The target was the DUF427 domain-containing protein from Caulobacter mirabilis.

Target sequence: MGRRALRDGRFAMSQVGSRFSLSAVPGRVRVLFEGHEVADSARTLALTETGRKPVFYFPREDVQMSVLKANGHVTINADLGRAAWFTIMRDAKIVEDVAWAYDQPIGEAELIAGYVSFRPEHVEFETEGLVNPVLHVPPMDPPYAD

Starting minibinder sequence: PRELSPEEREAERVLFNAVQAYMRSQGLPVPEPDDPEYERLAREMQALSDEERAAIVKAMVEAAGGPPDEETVQ

Predicted starting complex, target first:
């Protein structure tokens, strides 16, 4: 049974043939800008690369897009594609490039299409861990098997 | 021990996958499914309390990085 069951993709997703991986983050993650909630999702994805810090992507429907204004700044990553950037504005404060999104990501990164991420120096993250009770799980196949 | 519900099994899979992704991001070896260390890791994860699980997720999220190598505009 040497098949690539991982390719059939559960929430471990896009790990085959890539220098990065995408995985679900368990529980809820909230994003706060100066105490104000700008995102709250139970469907956050973590994008990881060997040797780099994880980057968290939030479905656009879980982000308060009304406070984010696309600012025309564009950057390009060879593996992920073109990112559009957003500015957040509060009455007395403007933070440019607080968030970015890949609307047409390349290849295996398609799962984050339209997802939004935030520069960690400009926001606070709050988490609620797993709410399920601790139960014995047999030492069975990995989550992407079976 | 009792059988897990489908929802509980899914939650365990999500946590286990997140831990493996975190290990990779930190440069730690991630065991293959046929490696004895794979079952050991899964067993250790199963034994965690809810508080310990929450702390792991919190630590992963607090380690958040910024945009990948896209600070260069072509």
């Amino acid at each position: 049974m040497g098949r690539r069951a991982l390719r059939d993709g559960r929430f471990a997703m896009s790990q085959v043939g890539s220098r990065f991986s995408l995985s679900a983050v368990p529980g809820r993650v909230r994003v706060l800008f100066e105490g104000h909630e700008v995102a709250d999702s139970a469907r956050t994805l973590a994008l990881t690369e060997t040797g780099r810090k994880p980057v968290f992507y939030f479905p656009r429907e879980d982000v308060q897009m009304s406070v984010l204004k696309a600012n025309g700044h564009v950057t390009i990553n060879a593996d992920l594609g073109r990112a559009a950037w957003f500015t957040i504005m509060r009455d007395a404060k403007i933070v440019e490039d607080v968030a970015w999104a890949y609307d047409q990501p390349i290849g295996e990164a398609e799962l984050i299409a339209g997802y939004v991420s935030f520069r960690p120096e400009h926001v606070e993250f709050e988490t609620e861990g797993l709410v399920n009770p601790v139960l014995h799980v047999p030492p069975m196949d990995p989550p992407y098997a079976d | 021990p009792r059988e897990l519900s489908p929802e509980e099994r899914e939650a365990e899979r999500v946590l286990f996958n997140a831990v493996q992704a975190y290990m990779r991001s930190q440069g730690l070896p991630v065991p293959e499914p046929d490696d004895p260390e794979y079952e050991r890791l899964a067993r250790e994860m199963q034994a965690l309390s809810d508080e310990e699980r929450a702390a792991i997720v919190k630590a992963m999220v607090e380690a958040a990085g910024g945009p990948p190598d896209e600070e260069t505009v072509q």

All structures and effects on binding described here were computed with a model, not measured.

## Candidate 1: positions 15 and 70

The binder mutations Leu15Pro and Glu70Gln made the modelled interaction much weaker, and the starting design remained the parent. Leu15, in helix 1, had rested against target Pro26 and Leu130, while Glu70, in the C-terminal loop, had hydrogen-bonded to target Thr75 and Tyr102. The mutant could not be placed reliably. Proline may have disrupted the helix, but its effect was not separated from the loss of charge.

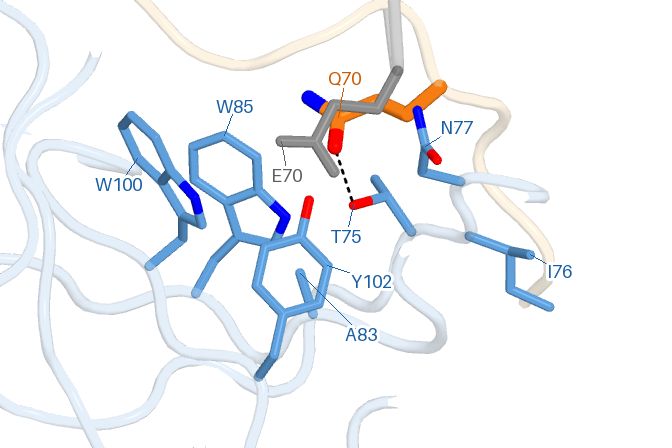
Glu70Gln, with the old side chain in gray, the new one in orange and target residues, including Thr75 and Tyr102, in blue. The close-ups each come from a single predicted structure, whose polar contacts are dashed; the text follows the consensus of the predictions, so the two can differ.

## Candidate 2: positions 39 and 48

Glu39Tyr and Leu48Tyr left predicted binding about the same and were not kept. Neither position, in helix 2 and the following loop, held a steady target contact before or after. The binder shifted, bringing its Met60 against target Phe56 while giving up some packing elsewhere.

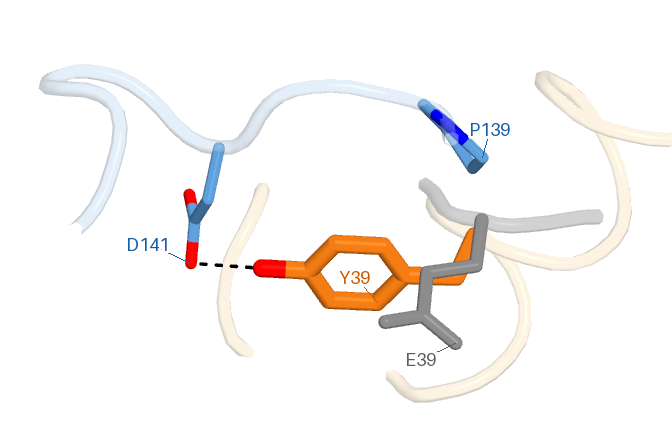
Glu39Tyr, shown with target Pro139 and Asp141.

## Candidate 3: positions 16, 24 and 46

With Phe16Ile, Arg24Thr and Gln46Ile, the design was far less likely to bind, by the model. Phe16 had made no lasting contact, Arg24 had grazed target Thr50, and Gln46 had skimmed target residues 134 to 137. Such light contacts did not explain why no dependable complex emerged. All three replacements were β-branched and may have destabilized their helices.

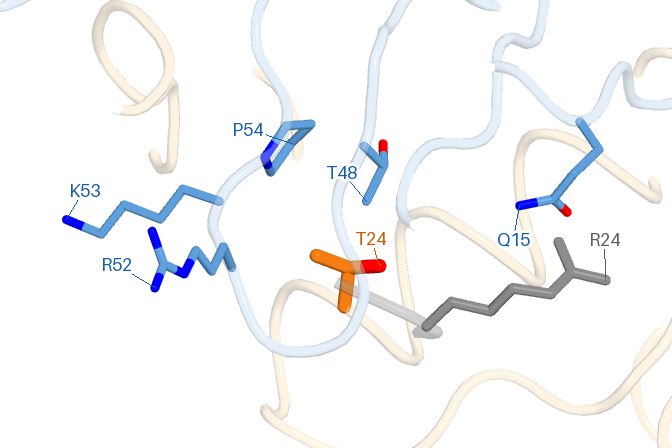
Arg24Thr near target Thr48, Arg52, Lys53 and Pro54.

## Candidate 4: positions 8 and 17

The pairing of Glu8Met and Asn17Tyr caused the modelled interface to deteriorate sharply. In the parent, these helix 1 residues lay against target Leu135 and Phe11, respectively. Greater hydrophobicity might have suited such partners, but the mutant's placement was too uncertain to show which change was poorly tolerated.

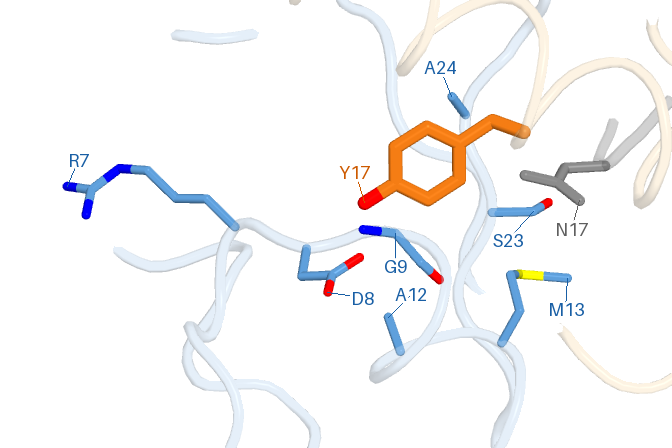
Asn17Tyr with target Ala12, Met13, Ser23 and Ala24.

## Candidate 5: positions 24, 50 and 58

Arg24His, Asp50Glu and Lys58Tyr greatly weakened the modelled interaction. The original residues had only brushed the target: Arg24 at Thr50, Asp50 at Asn132 and Pro133, and Lys58 at Thr127. The candidate removed two positive charges, but without a trustworthy bound structure the cause stayed unresolved.

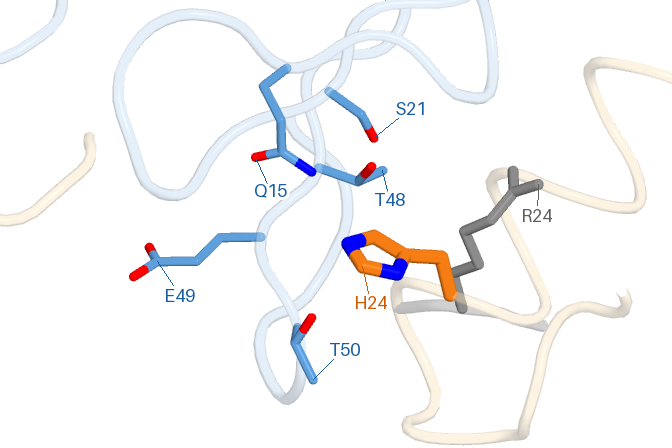
Arg24His beside target Ser21, Thr48, Glu49 and Thr50.

## Candidate 6: positions 39 and 64

Combining Glu39Tyr with Ala64Ile made binding much less likely, by the model. Binder Ala64, just beyond helix 3, had fitted its methyl group against target Phe56 and Phe125, and the mutant had no well-defined placement. Since Glu39Tyr had been tolerated in candidate 2, suspicion fell on the isoleucine, which was probably too bulky for the space beside those rings.

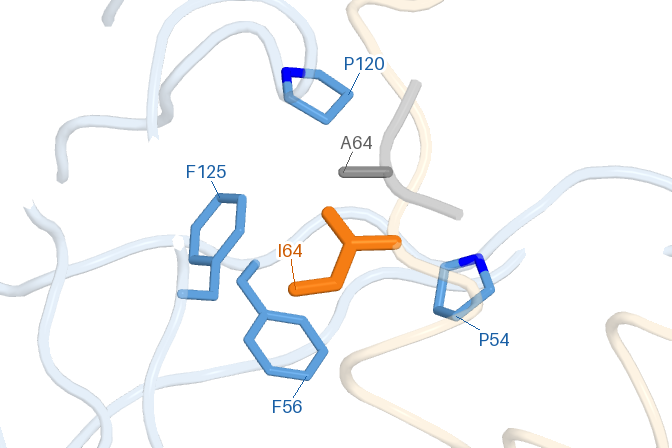
Ala64Ile among target Pro54, Phe56, Pro120 and Phe125.

## Candidate 7: positions 12, 13 and 46

Glu12Asp, Arg13Asp and Gln46Val had little net effect on the modelled interface, and the parent was retained. Their glancing contacts with the target's C-terminal stretch, including Val137 and Asp146, disappeared as the binder shifted. These contacts apparently contributed little, as even the charge reversal at binder position 13 was tolerated.

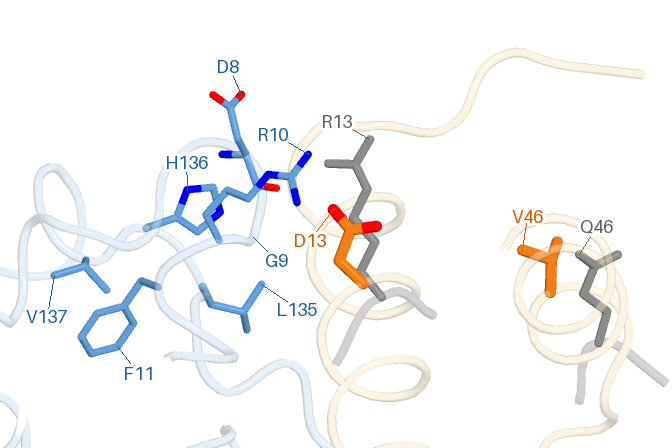
Arg13Asp and Gln46Val with target Arg10, Phe11, His136 and Val137.

## Candidate 8: positions 18 and 69

After Ala18Gly and Asp69Ser, the modelled interaction became far weaker. Binder Asp69 had formed a salt bridge with target Arg52, and binder Ala18 had lightly met target Ser23, Ala24 and Pro26. No reliable complex was obtained. Serine cannot supply the charge and glycine tends to loosen a helix, so either mutation could have been responsible.

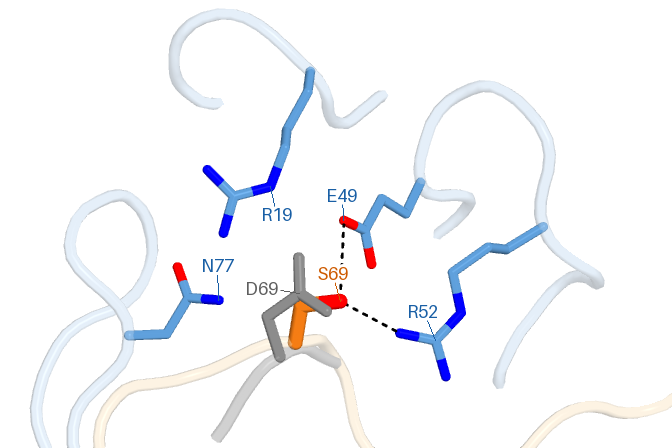
Asp69Ser near target Arg19, Glu49, Arg52 and Asn77.

## Candidate 9: positions 21, 46 and 64

Ala21Glu, Gln46Glu and Ala64Tyr brought a severe deterioration of the modelled interface, leaving the binder's position uncertain. Binder Ala21 had sat close to target Ser21, Ser23 and Thr48, where glutamate may have fitted poorly. Tyrosine may also have crowded target Phe56 and Phe125, in keeping with candidate 6, although no mutation was isolated.

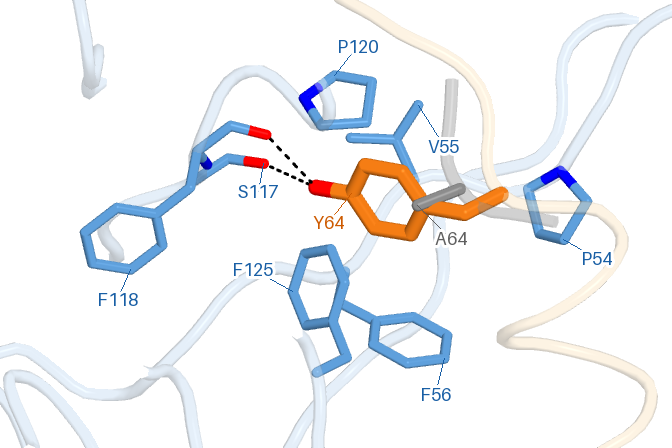
Ala64Tyr with target Pro54, Phe56, Phe118 and Phe125.

## Candidate 10: positions 13 and 71

The design carrying Arg13Gly and Glu71Leu was about as likely to bind as the parent, by the model, and was set aside. Unlike the glutamate, binder Leu71 touched target Ala78 and formed a main-chain hydrogen bond with target Ile76. Gly13 had no steady partner, and binder Leu15 and Arg53 lost their packing against target Leu130, perhaps cancelling the gain.

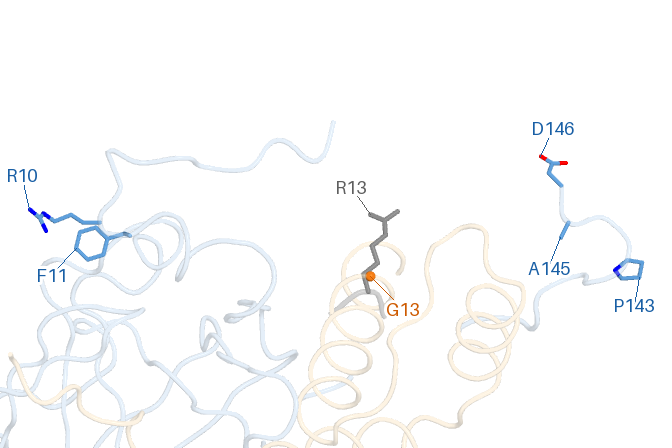
Arg13Gly with target Arg10, Phe11, Ala145 and Asp146.

## Candidate 11: positions 18 and 54

Ala18Asp and Ala54Val weakened the modelled interaction. Val54 met target Gly129 more closely than alanine had, but position 18 left target Ser23, Ala24 and Pro26 for a faint contact with Pro143. Although new contacts formed elsewhere, binder Val14 also lost its hold on target Ala24 and Pro26. A carboxylate may have been unwelcome on that largely nonpolar patch.

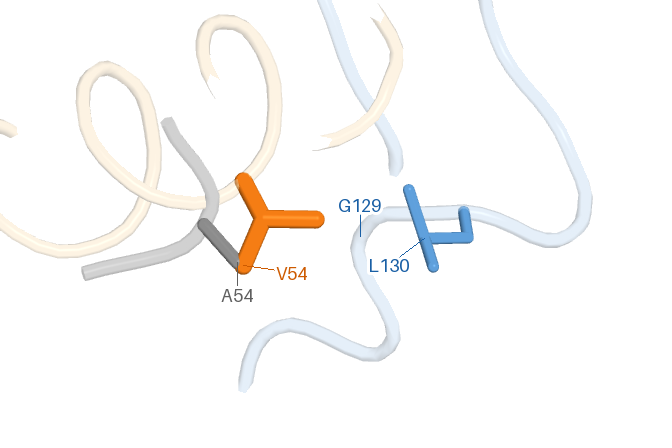
Ala54Val beside target Gly129 and Leu130.

## Candidate 12: positions 38 and 53

With Tyr38His and Arg53Lys, the modelled interface improved, and this candidate became the parent. The local contacts did not explain why: His38 lost the tyrosine's packing against target Pro142, and Lys53 met target Leu130 more lightly than arginine had. The benefit may have come from a shift of the binder, which brought its Pro68 onto target Phe20.

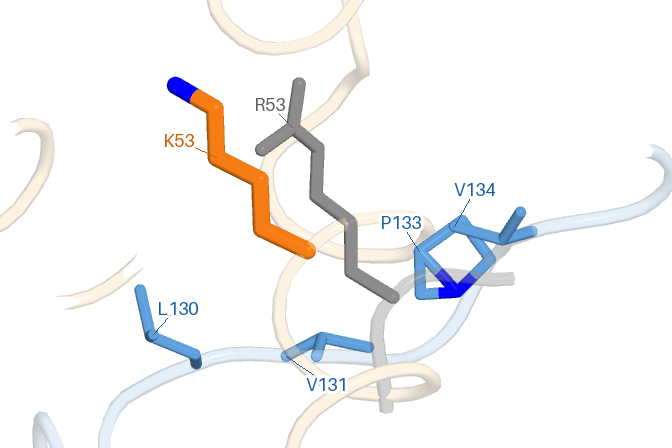
Arg53Lys with target Leu130, Val131, Pro133 and Val134.

## Candidate 13: positions 6, 42 and 60

Pro6Glu, Ala42Val and Met60Phe strengthened the modelled interaction, and all three were carried forward. Positions 6 and 42 had no steady target contact in either form. In helix 3, Met60 had leaned on target Phe56 alone, whereas Phe60 also reached target Ala46, Thr48 and Pro54. Its broad, rigid ring plausibly covered this surface better, though it was not tested alone.

As the binder resettled, its Ala63 met target Pro54, and its Arg24 gained packing against target Thr50 and a backbone hydrogen bond with target Gly51.

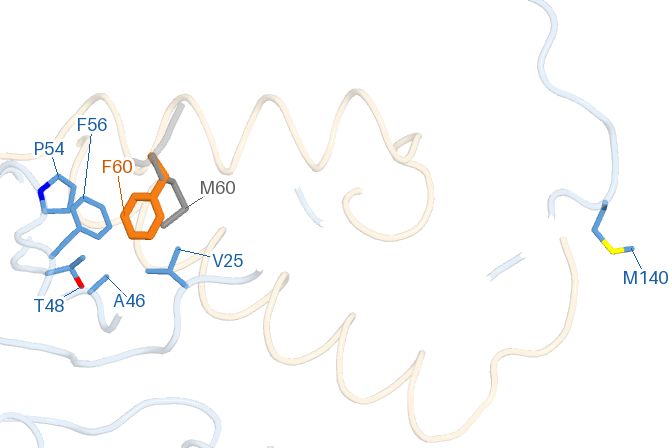
Met60Phe among target Ala46, Thr48, Pro54 and Phe56.

## Candidate 14: positions 21 and 69

Ala21Thr and Asp69Glu made the design far less likely to bind than its new parent, by the model. Thr21 still touched target Thr48, and Glu69 kept a backbone hydrogen bond to target Asn77, but the salt bridge to target Arg52 was gone. Binder Arg24 also lost its recent gains, and binder Phe60 slipped off target Thr48. Glutamate's extra methylene may have misplaced the charge, or threonine may have displaced its neighbours.

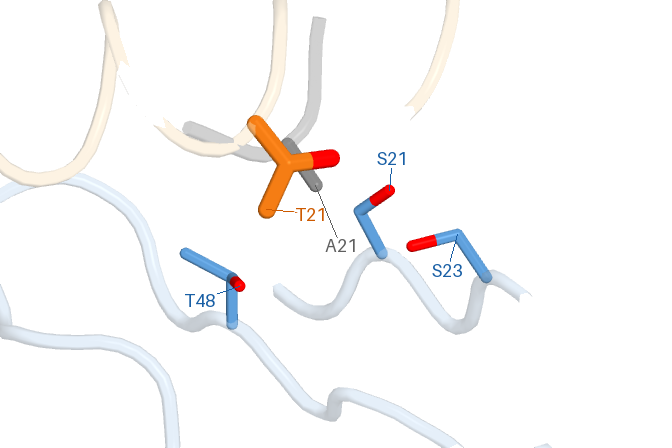
Ala21Thr beside target Ser21, Ser23 and Thr48.

## Candidate 15: positions 24 and 72

Under Arg24Gln and Thr72Ile, the modelled interaction held steady, and neither was adopted. Gln24 preserved the packing against target Glu49 and Thr50 and the backbone bond to Gly51, adding hydrogen bonds to target Ser21, Thr48 and Thr50. Positive charge therefore seemed dispensable here. In the binder's tail, Asp69 gained a salt bridge to target Arg19, but Ile72 lost the threonine's light contacts and Val73 its backbone bond to target Val74, possibly offsetting the gains.

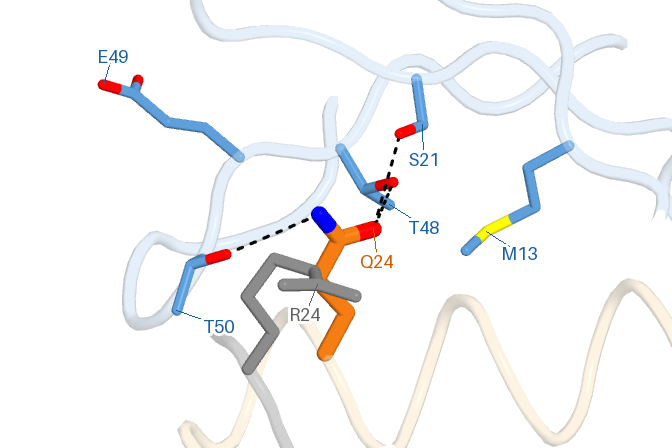
Arg24Gln with target Ser21, Thr48, Glu49 and Thr50.

## Candidate 16: positions 15 and 44

Leu15Phe and Glu44Arg made binding more likely, by the model, and both passed into the parent. Leu15 had by then only skirted target Pro26, whereas Phe15 settled against it, a pairing that often suits aromatic and proline rings. Position 44, previously without a partner, just reached target Pro143, and binder Ala54 gained packing against target Leu130. The phenylalanine seemed the likelier contributor, but the mutations were not separated.

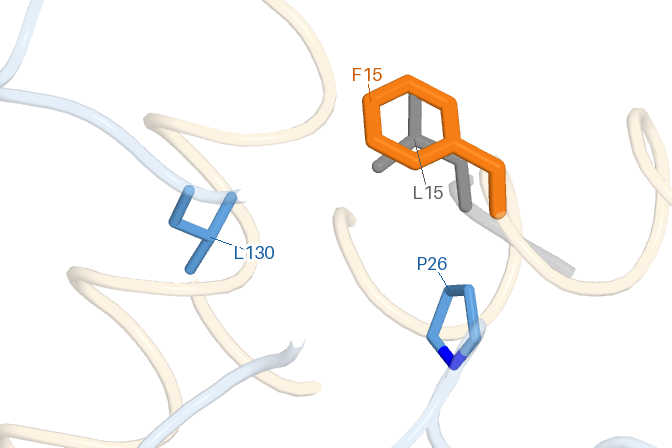
Leu15Phe beside target Pro26 and Leu130.

## Candidate 17: positions 20, 25 and 71

Gln20Ala, Ser25Ala and Glu71Arg left the modelled interface about as good as before and were not retained. Position 20 stayed out of contact. Ala25 kept the backbone bond to target Arg52 and added one to Gly51, so the serine hydroxyl appeared unnecessary. Against this, Arg71 lost the main-chain bond to target Ile76, and binder Phe15 loosened from target Pro26.

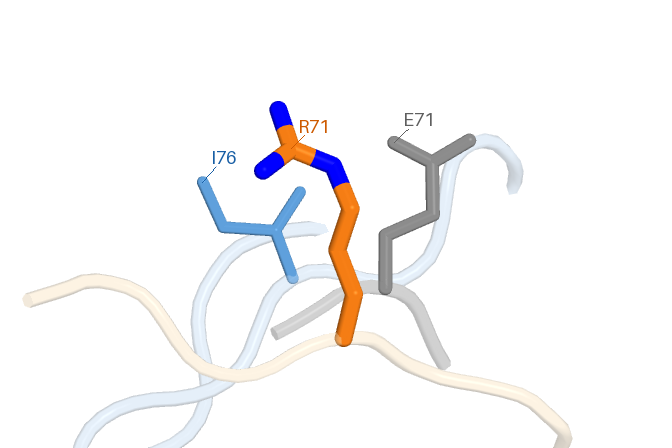
Glu71Arg next to target Ile76.

## Candidate 18: positions 52, 57 and 64

When Glu52Asp, Val57Leu and Ala64His were introduced, the modelled interaction weakened greatly. Asp52 no longer reached target His136, and Leu57 met target Pro26 more loosely than valine had. His64 left target Phe56 and Phe125 for marginal contact with Lys53 and Pro54. Like isoleucine and tyrosine, histidine was probably too large for this position, although each came with other mutations.

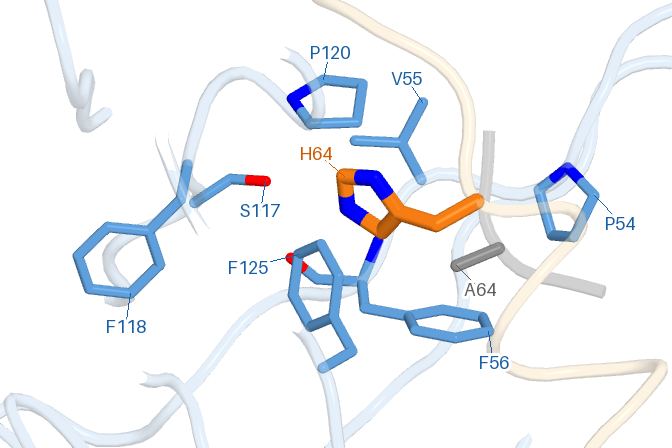
Ala64His with target Pro54, Phe56, Pro120 and Phe125.

## Candidate 19: positions 24 and 25

Arg24Asn and Ser25Glu caused the modelled interface to deteriorate markedly, and the parent stood. Arg24 had hydrogen-bonded to target Thr48 and Gly51 and lain along Glu49 and Thr50, whereas Asn24 merely grazed Thr50 and Gly51. Glu25 exchanged the backbone bond to target Arg52 for packing against Lys53 and Pro54. Asparagine may have lacked the reach of arginine or glutamine, or glutamate may have been too large where serine and alanine fitted.

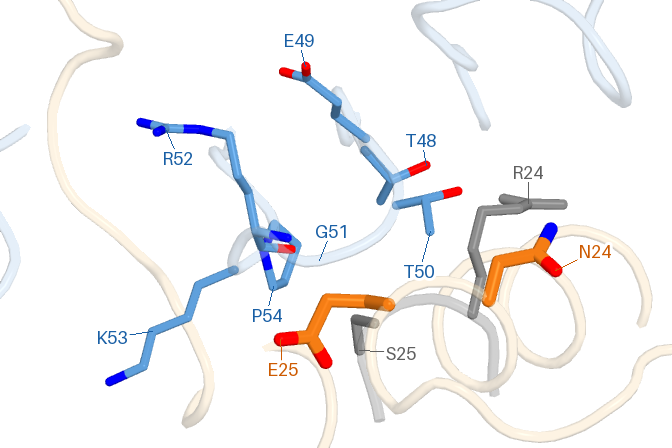
Arg24Asn and Ser25Glu along the target segment from Thr48 to Pro54.

## What the predictions favored

The best design was candidate 16, which carried Pro6Glu, Leu15Phe, Tyr38His, Ala42Val, Glu44Arg, Arg53Lys and Met60Phe. Its modelled interaction was far stronger than that of the starting design, and its interface was predicted with confidence.

Final sequence: PRELSEEEREAERVFFNAVQAYMRSQGLPVPEPDDPEHERLVRRMQALSDEEKAAIVKAFVEAAGGPPDEETVQ

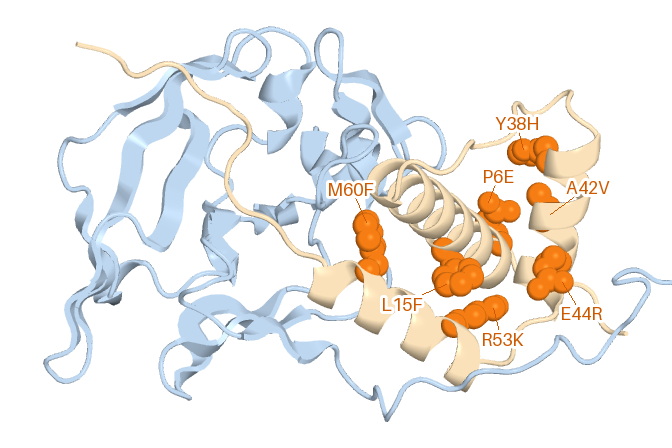
The final complex, with the target in pale blue, the binder in pale orange and side chains that differ from the start as orange spheres.

The predictions favored nonpolar cover for two target patches. Around target Phe56, this meant an aromatic ring at binder position 60, with Val61 and a small Ala64 also meeting target Phe125. Around target Pro26, it meant binder Val14, Phe15, Ala18 and Val57. Binder Pro67 added packing against target Trp85 and Trp100, and binder Pro68 against target Phe20 and Leu80, although neither proline was varied.

Polar recognition centred on target residues 48 to 52. Here the model preferred a binder with alanine at 21, a long polar arginine or glutamine at 24, a small serine or alanine at 25, and aspartate at 69 to pair with target Arg52. The binder's tail continued along target Val74 to Asn77, held partly by backbone hydrogen bonds.

Because mutations always came in groups, these preferences remained inferences. Within that limit, the predictions argued against bulk at binder position 64, proline at 15, glycine or aspartate at 18, replacement of Asp69 even by glutamate, and changes at 21, 24 or 25 that broke the backbone bonds to target Gly51 and Arg52.